User: The target is a DUF3024 domain-containing protein from Amycolatopsis: MAIPELALRQIERWCAQRVPEHLRDRLRVECRVRDGVVTIVELRTDDDSEQGIAQLRFDEFGIWSMLRSDGRGGWLADPDAPVASTPPPLLSEI

The starting binder is a nanobody: QVQLQESGGGLVQAGGSLRLSCAASGSILIIDAAGWYRQAPGKQREFVAISLSISTYYAGSVKGRFTISRDNAKNTVYLQMNSLEPEDTAVYYCNVQQGDDAYWGQGTQVTVSA

Co-folded model of the target and the binder:
């Protein structure tokens, strides 16, 4: 199921607001969309490294859920994270 | 309307450690970012470390030796400085961002002798 355009804009805005302007030449937060999954990563442009932060998943019933990075390129369920019909409740838990 | 007070600076021999503190007071809501910067005599102020909502980030010259942390209950930001080198000698400044506003402390001197 395709991600709603408004929801994607909410996620993109959240990502854009994570890093103070004066550090954006060194550090950025990016969202990457594939097939109803939005992967949020931190990019460190001075050493070209990246670290996963979270995945937001939009299912066939229109419900968002979240996985957290395990720090090793994998993803873990967070049993305390909400499920919601829109991204903001999940974004606030990251 | 936020005041920042740095403390913990001083004179230390190379290889030693110091812990800087930055206490925030006044109209404090939610600190979006808190960081440390330093300025040596005759040089421009340079970035040292920042605590963001999602991560911490360090200048390459201090990574692995310095650790930033927060105590939100006390509205205080810390910088633990280990394995100090003479090149770390500078005035260290705390910076706090709250919404669109940025606040700076007056600085605390750190001097590392050979």
């Amino acid at each position: 199921m395709a991600i709603p355009e408004l929801a994607l804009r909410q996620i993109e805005r959240w990502c854009a607001q994570r890093v103070p302007e004066h550090l954006r030449d060194r550090l950025r937060v990016e969202c990457r969309v594939r097939d109803g999954v939005v992967t949020i990563v931190e990019l460190r442009t001075d050493d070209d490294s990246e670290q996963g932060i979270a995945q937001l998943r939009f299912d066939e019933f229109g419900i968002w859920s979240m996985l957290r990075s395990d720090g090793r390129g994998g993803w873990l369920a967070d049993p305390d994270a909400p499920v919601a019909s829109t991204p903001p409740p999940l974004l606030s838990e990251i | 309307q936020v005041q920042l007070q740095e403390s913990g600076g001083g004179l230390v021999q190379a290889g030693g450690s110091l812990r800087l503190s930055c206490a925030a007071s006044g109209s404090i809501l939610i600190i979006d970012a808190a960081g440390w910067y330093r300025q040596a005599p005759g040089k421009q102020r340079e970035f040292v470390a920042i605590s963001l909502s999602i991560s911490t980030y360090y200048a390459g010259s201090v990574k692995g030796r310095f650790t930033i942390s927060r105590d939100n209950a006390k509205n205080t930001v810390y910088l633990q400085m280990n394995s100090l080198e003479p090149e770390d000698t500078a005035v260290y400044y705390c910076n706090v961002q709250q919404g669109d506003d940025a606040y700076w402390g007056q600085g605390t001197q750190v001097t590392v002798s050979a």

Where do they meet?

Advisor: The binder's CDR2 lies against the target's Arg18, Pro20, Leu23, Arg26, Leu27, Glu42, Arg44, Asp46 and Ile53. Framework residues Tyr37 and Phe47 meet target His22 and Leu23, and CDR3's Gln97 meets target Pro20. Numbering is sequential along each chain, not an antibody scheme. All structures and outcomes here are computed, not measured.

User: What does histidine in place of binder Tyr57 do?

Advisor: Tyr57 rests against target Arg26 and Leu27 and hydrogen-bonds to Asp46. The mutant ranks lower than the parent, meaning the best design so far. Its placement is uncertain; the smaller ring may cover this patch poorly.

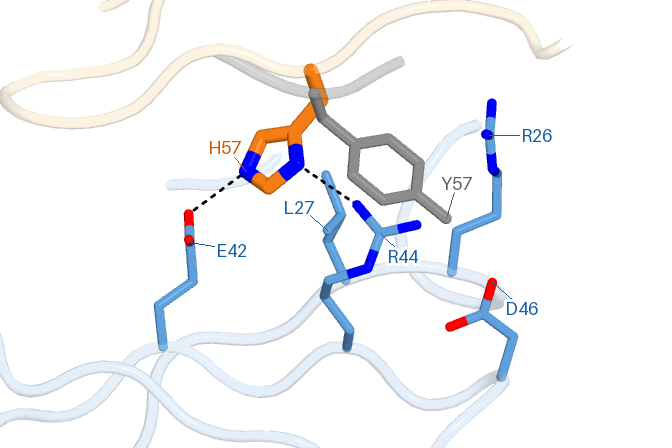
Histidine replacing Tyr57 near target Arg26, Leu27 and Asp46, with the old side chain gray, the new orange and target residues blue. Dashes in these pictures mark polar contacts in a single prediction; only those that persist from model to model count as bonds in the text.

User: Lysine in place of Ser53?

Advisor: Ser53 hydrogen-bonds to target Arg18. The ranking is essentially unchanged, so the parent stays. Lysine trades that bond for glancing contact with target Leu91, Ser92 and Ile94, perhaps an even exchange.

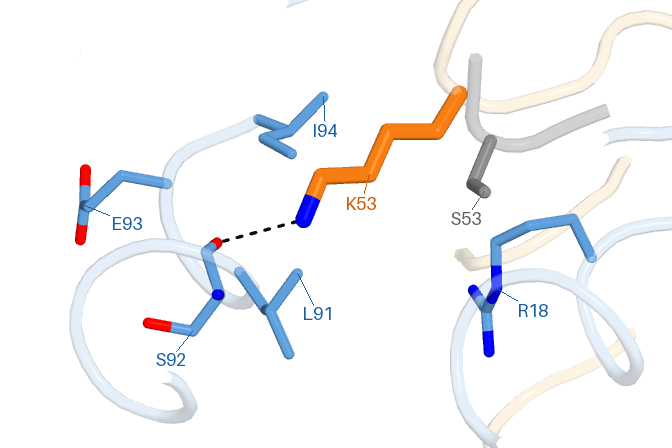
Lysine replacing Ser53 near target Arg18, Leu91, Ser92 and Ile94.

User: Phenylalanine in place of Tyr57?

Advisor: This removes the hydroxyl that bonds to target Asp46, and the mutant ranks lower. No reliable pose emerges, but the ring alone appears insufficient.

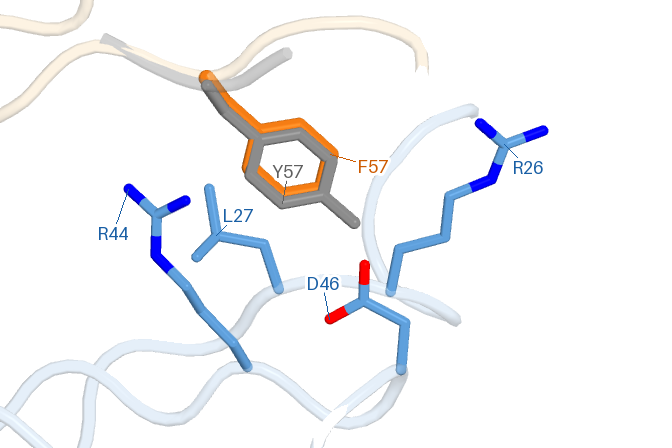
Phenylalanine replacing Tyr57 near target Arg26, Leu27 and Asp46.

User: Isoleucine in place of Leu52?

Advisor: Leu52, in CDR2, only grazes target Arg18, Val19, Pro20 and Leu27. The mutant ranks far lower and cannot be placed with confidence. Such light contacts don't explain the drop, though branching nearer the backbone may disturb the loop.

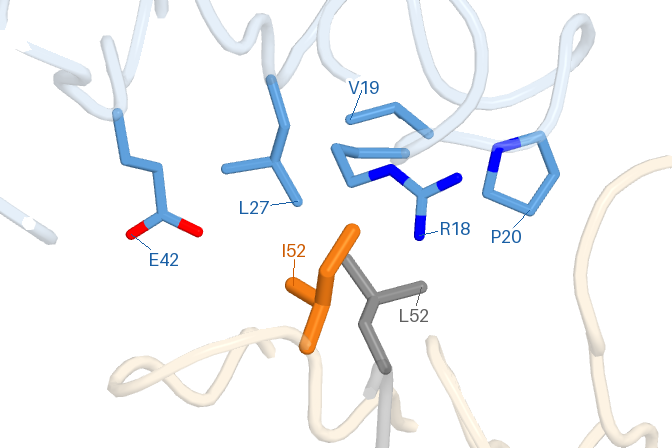
Isoleucine replacing Leu52 near target Arg18, Val19, Pro20 and Leu27.

User: Asparagine in place of Ser53?

Advisor: Replacing the serine that bonds to target Arg18 gives a lower rank this time. The pose is uncertain, so the cause is unclear, but polarity alone seems not to suffice.

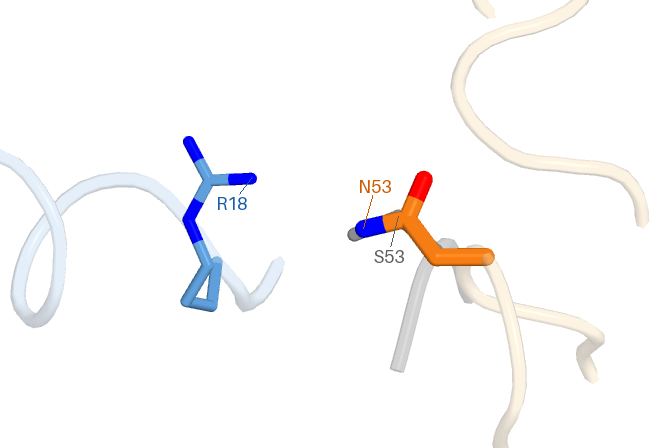
Asparagine replacing Ser53 near target Arg18, overlaid on the parent's pose.

User: Threonine in place of Ser55?

Advisor: Ser55 hydrogen-bonds to Glu42, on a target strand. This mutant ranks far higher and becomes the parent. Threonine keeps that bond, adds a backbone bond to Glu42 and nestles against target Glu42 and Arg44. Binder Leu52 and Ser53 also engage Glu42, and binder Asp32 meets target Arg18. The added methyl probably fills space while favoring an extended backbone suited to the strand.

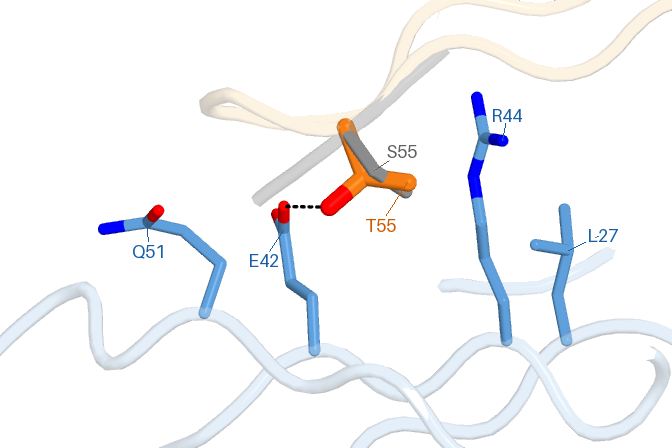
Threonine replacing Ser55 near target Glu42 and Arg44, with the old binder overlaid on the new pose.

User: Leucine in place of Ile50?

Advisor: Ile50, in CDR2, covers target Pro20 and Leu23. Leucine ranks lower. It touches the same residues, so the contacts offer no explanation; isoleucine's shape may simply fit better.

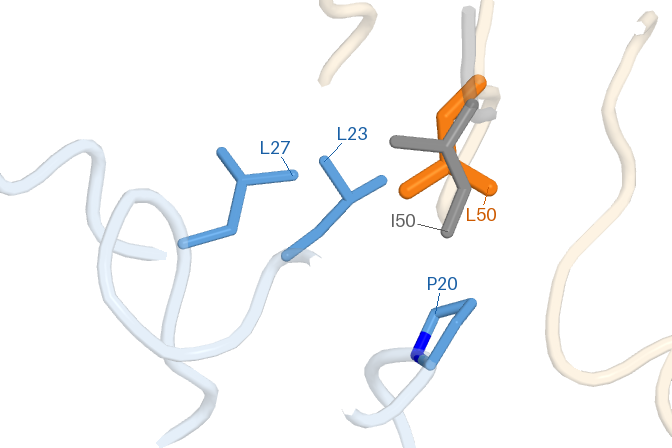
Leucine replacing Ile50 near target Pro20, Leu23 and Leu27.

User: Aspartate in place of Ile54, with arginine in place of Tyr57?

Advisor: Ile54 lies against target Gln51 and Ile53 and makes a backbone bond to Glu42, while Tyr57 covers target Arg26 and Leu27. Together the changes rank far lower, without a dependable pose. Charges may suit these partly nonpolar patches poorly, but neither change can be blamed alone.

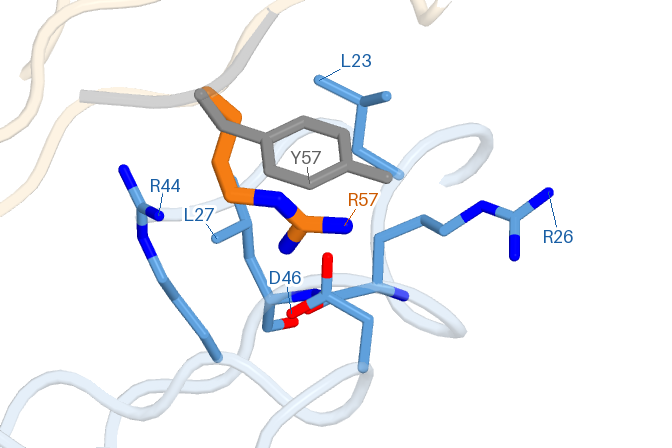
Arginine replacing Tyr57 near target Arg26, Leu27 and Arg44, overlaid on the parent's pose.

User: Glutamine in place of Tyr57?

Advisor: In this parent, tyrosine contacts target Arg26 and Leu27 without bonding to Asp46. The mutant ranks lower. Glutamine keeps both contacts and bonds to Asp46, and binder Phe47 reaches Arg26. That bond apparently cannot make up for losing the broad ring.

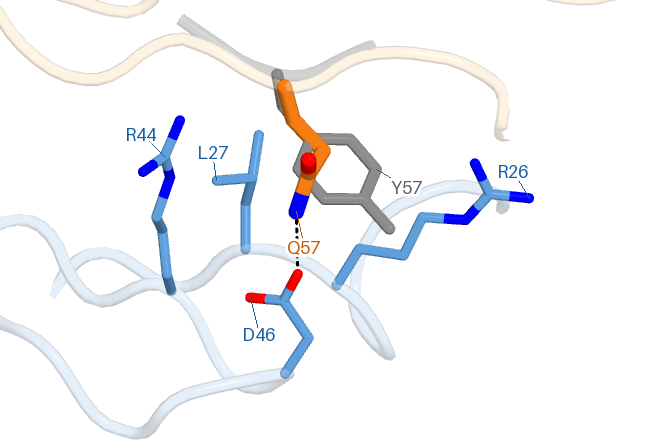
Glutamine replacing Tyr57 near target Arg26, Leu27 and Asp46.

User: Arginine in place of Ser53, with aspartate in place of Thr56?

Advisor: Ser53 touches target Ile53 and makes a backbone bond to Glu42; Thr56 makes one to target Arg44. The pair ranks far lower. Aspartate preserves its backbone bond, but arginine brings positive charge close to target Arg18. Binder Leu52 and Ile54 lose their hold on Glu42, although Thr55 and Tyr57 gain contacts. Repulsion may contribute, but the changes aren't separated.

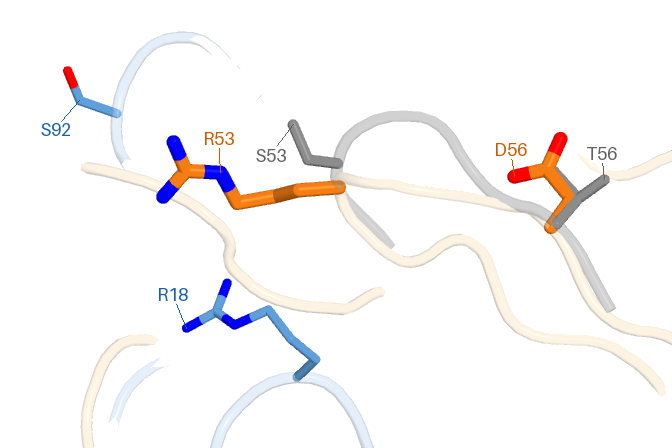
Arginine replacing Ser53 and aspartate replacing Thr56, with target Arg18 and Ser92 drawn and the old binder overlaid on the new pose.

User: Serine in place of Ile31, with threonine in place of Ser53?

Advisor: Ile31, in CDR1, has no consistent partner, while Ser53 meets target Glu42 and Ile53. The result ranks higher, and both changes carry forward. Ser31 makes a backbone bond to target Arg18. Thr53 keeps serine's contacts, adds hydrogen bonds to target Arg18 and Glu42, and reaches Ile94. Either change, or both, could account for the gain.

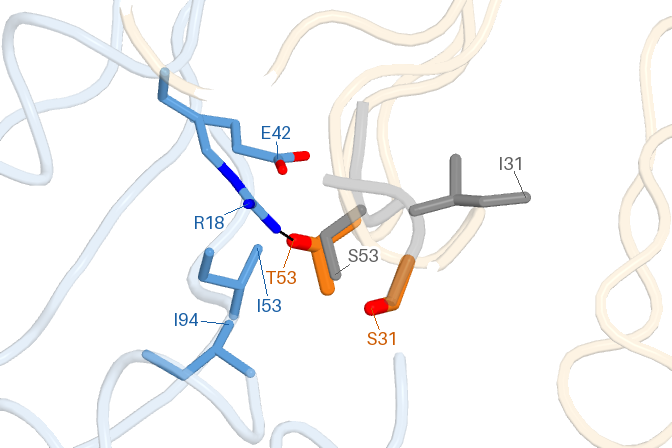
Threonine replacing Ser53 and serine replacing Ile31 near target Arg18, Glu42, Ile53 and Ile94.

User: Arginine in place of Ala33, with serine in place of Thr55?

Advisor: Ala33, in CDR1, brushes target Arg18; Thr55 bonds to target Glu42 and presses against it and Arg44. This combination ranks far lower. Arginine reaches target Pro20, while serine keeps the bonds but loses the packing. That fits the methyl's earlier benefit, though arginine may also carry a cost.

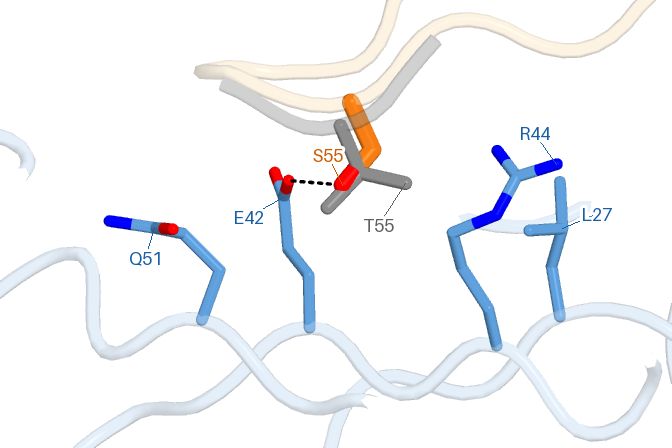
Serine replacing Thr55 near target Glu42 and Arg44.

User: Lysine in place of Thr53?

Advisor: Thr53 bonds to target Arg18 and Glu42 and touches Ile53 and Ile94. With lysine, the design ranks lower. The pose shifts: lysine bonds to the backbone of target Ser92 and still touches Ile94, while binder Leu52 loses its packing and Asp32 its salt bridge. Lysine roughly matches serine in the starting design, so the drop plausibly reflects this parent having more to lose.

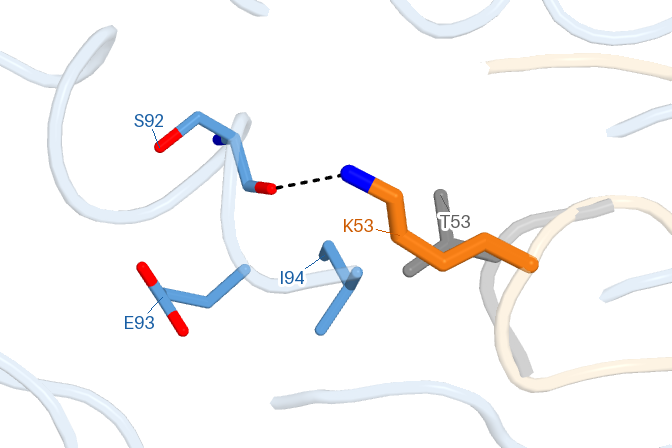
Lysine replacing Thr53 near target Ser92, Glu93 and Ile94, with the old binder overlaid on the new pose.

User: Phenylalanine in place of Leu52?

Advisor: Leu52 now sits against target Val19 and Glu42. The mutant ranks far lower, with no trustworthy placement. Since isoleucine also fares badly, the position seems to need leucine's shape rather than just a hydrophobic group.

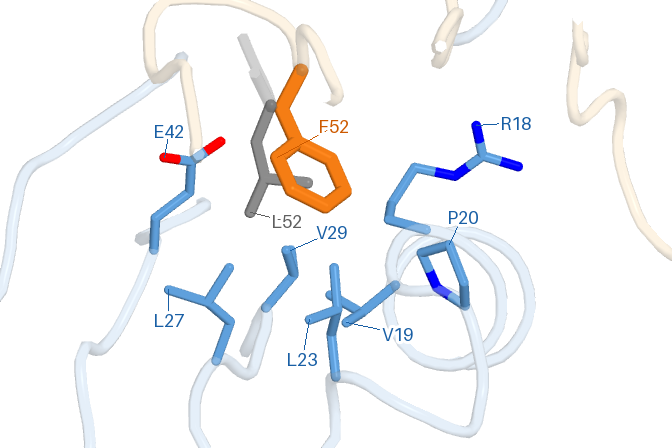
Phenylalanine replacing Leu52 near target Val19, Leu27 and Glu42.

User: Serine in place of Ile50, with leucine in place of Tyr57?

Advisor: Ile50 covers target Pro20 and Leu23; Tyr57 bonds to target Arg26 and lies against it, Leu27 and Arg44. A far lower rank follows, and the pose is unresolved. Both changes shrink side chains that cover the target, a likely cost that can't be apportioned between them.

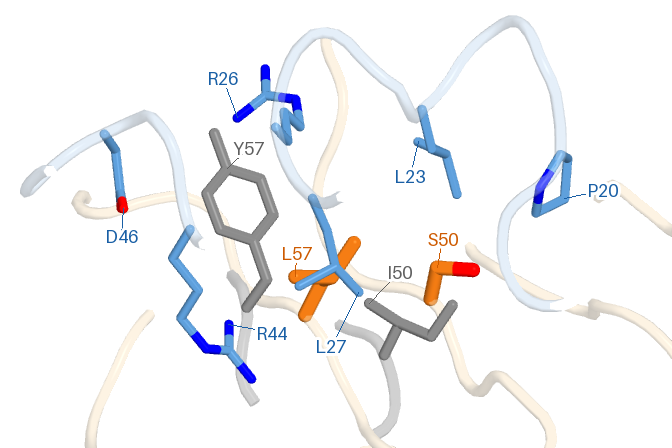
Leucine replacing Tyr57 and serine replacing Ile50 near target Pro20, Leu23, Arg26 and Leu27.

User: Asparagine in place of Asp32?

Advisor: Asp32, in CDR1, forms a salt bridge with target Arg18. The mutant ranks higher and becomes the parent. Asparagine only skims Arg18, and binder Thr53 loses its bond there. However, binder Ile30 now meets target Glu93, and Ser31 bonds to target Trp14 and the backbone of Leu91. Releasing the salt bridge may let CDR1 settle against this neighboring surface.

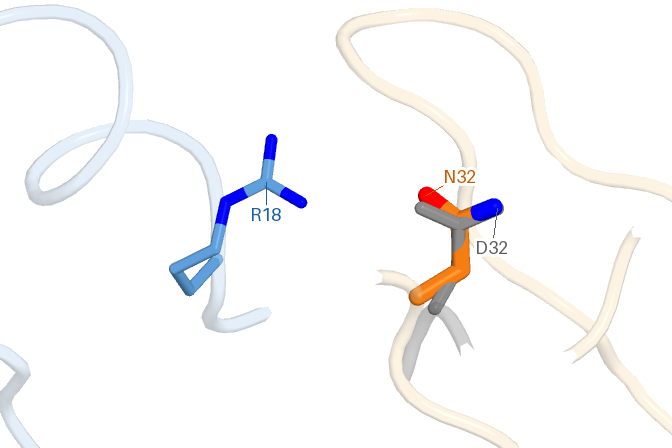
Asparagine replacing Asp32 near target Arg18.

User: Which design ranks highest overall?

Advisor: The one carrying Ser31, Asn32, Thr53 and Thr55: QVQLQESGGGLVQAGGSLRLSCAASGSILISNAAGWYRQAPGKQREFVAISLTITTYYAGSVKGRFTISRDNAKNTVYLQMNSLEPEDTAVYYCNVQQGDDAYWGQGTQVTVSA

It ranks far higher than the start, and its interface is predicted with confidence.

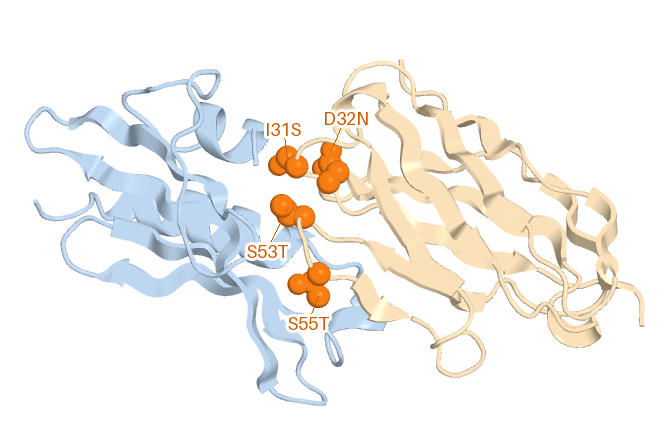
The final complex, with the target pale blue, the binder pale orange and side chains that differ from the start as orange spheres.

User: What does this target want from a binder?

Advisor: The predictions favor a CDR2 running along the target's strand, with backbone bonds from binder positions 53 to 56 to target Glu42 and Arg44. Threonine at 55, offering both a hydroxyl and a methyl, has the clearest support. Around it, they favor specific shapes: Ile50 over target Pro20 and Leu23, Leu52 against target Val19 and Glu42, and Tyr57, with both ring and hydroxyl, at target Arg26 and Leu27.

In CDR1, neutral asparagine is preferred to aspartate at 32. Small, polar Ser31 and Thr53 are favored as a pair. Binder Tyr37, Phe47 and Gln97 keep their contacts, but no mutant tests them.

The predictions argue against even conservative swaps at 50, 52 and 57, and against trading Thr53 for a long, positive side chain. New charges at 33, 54 and 56 are also suspect, though each appears only alongside another change.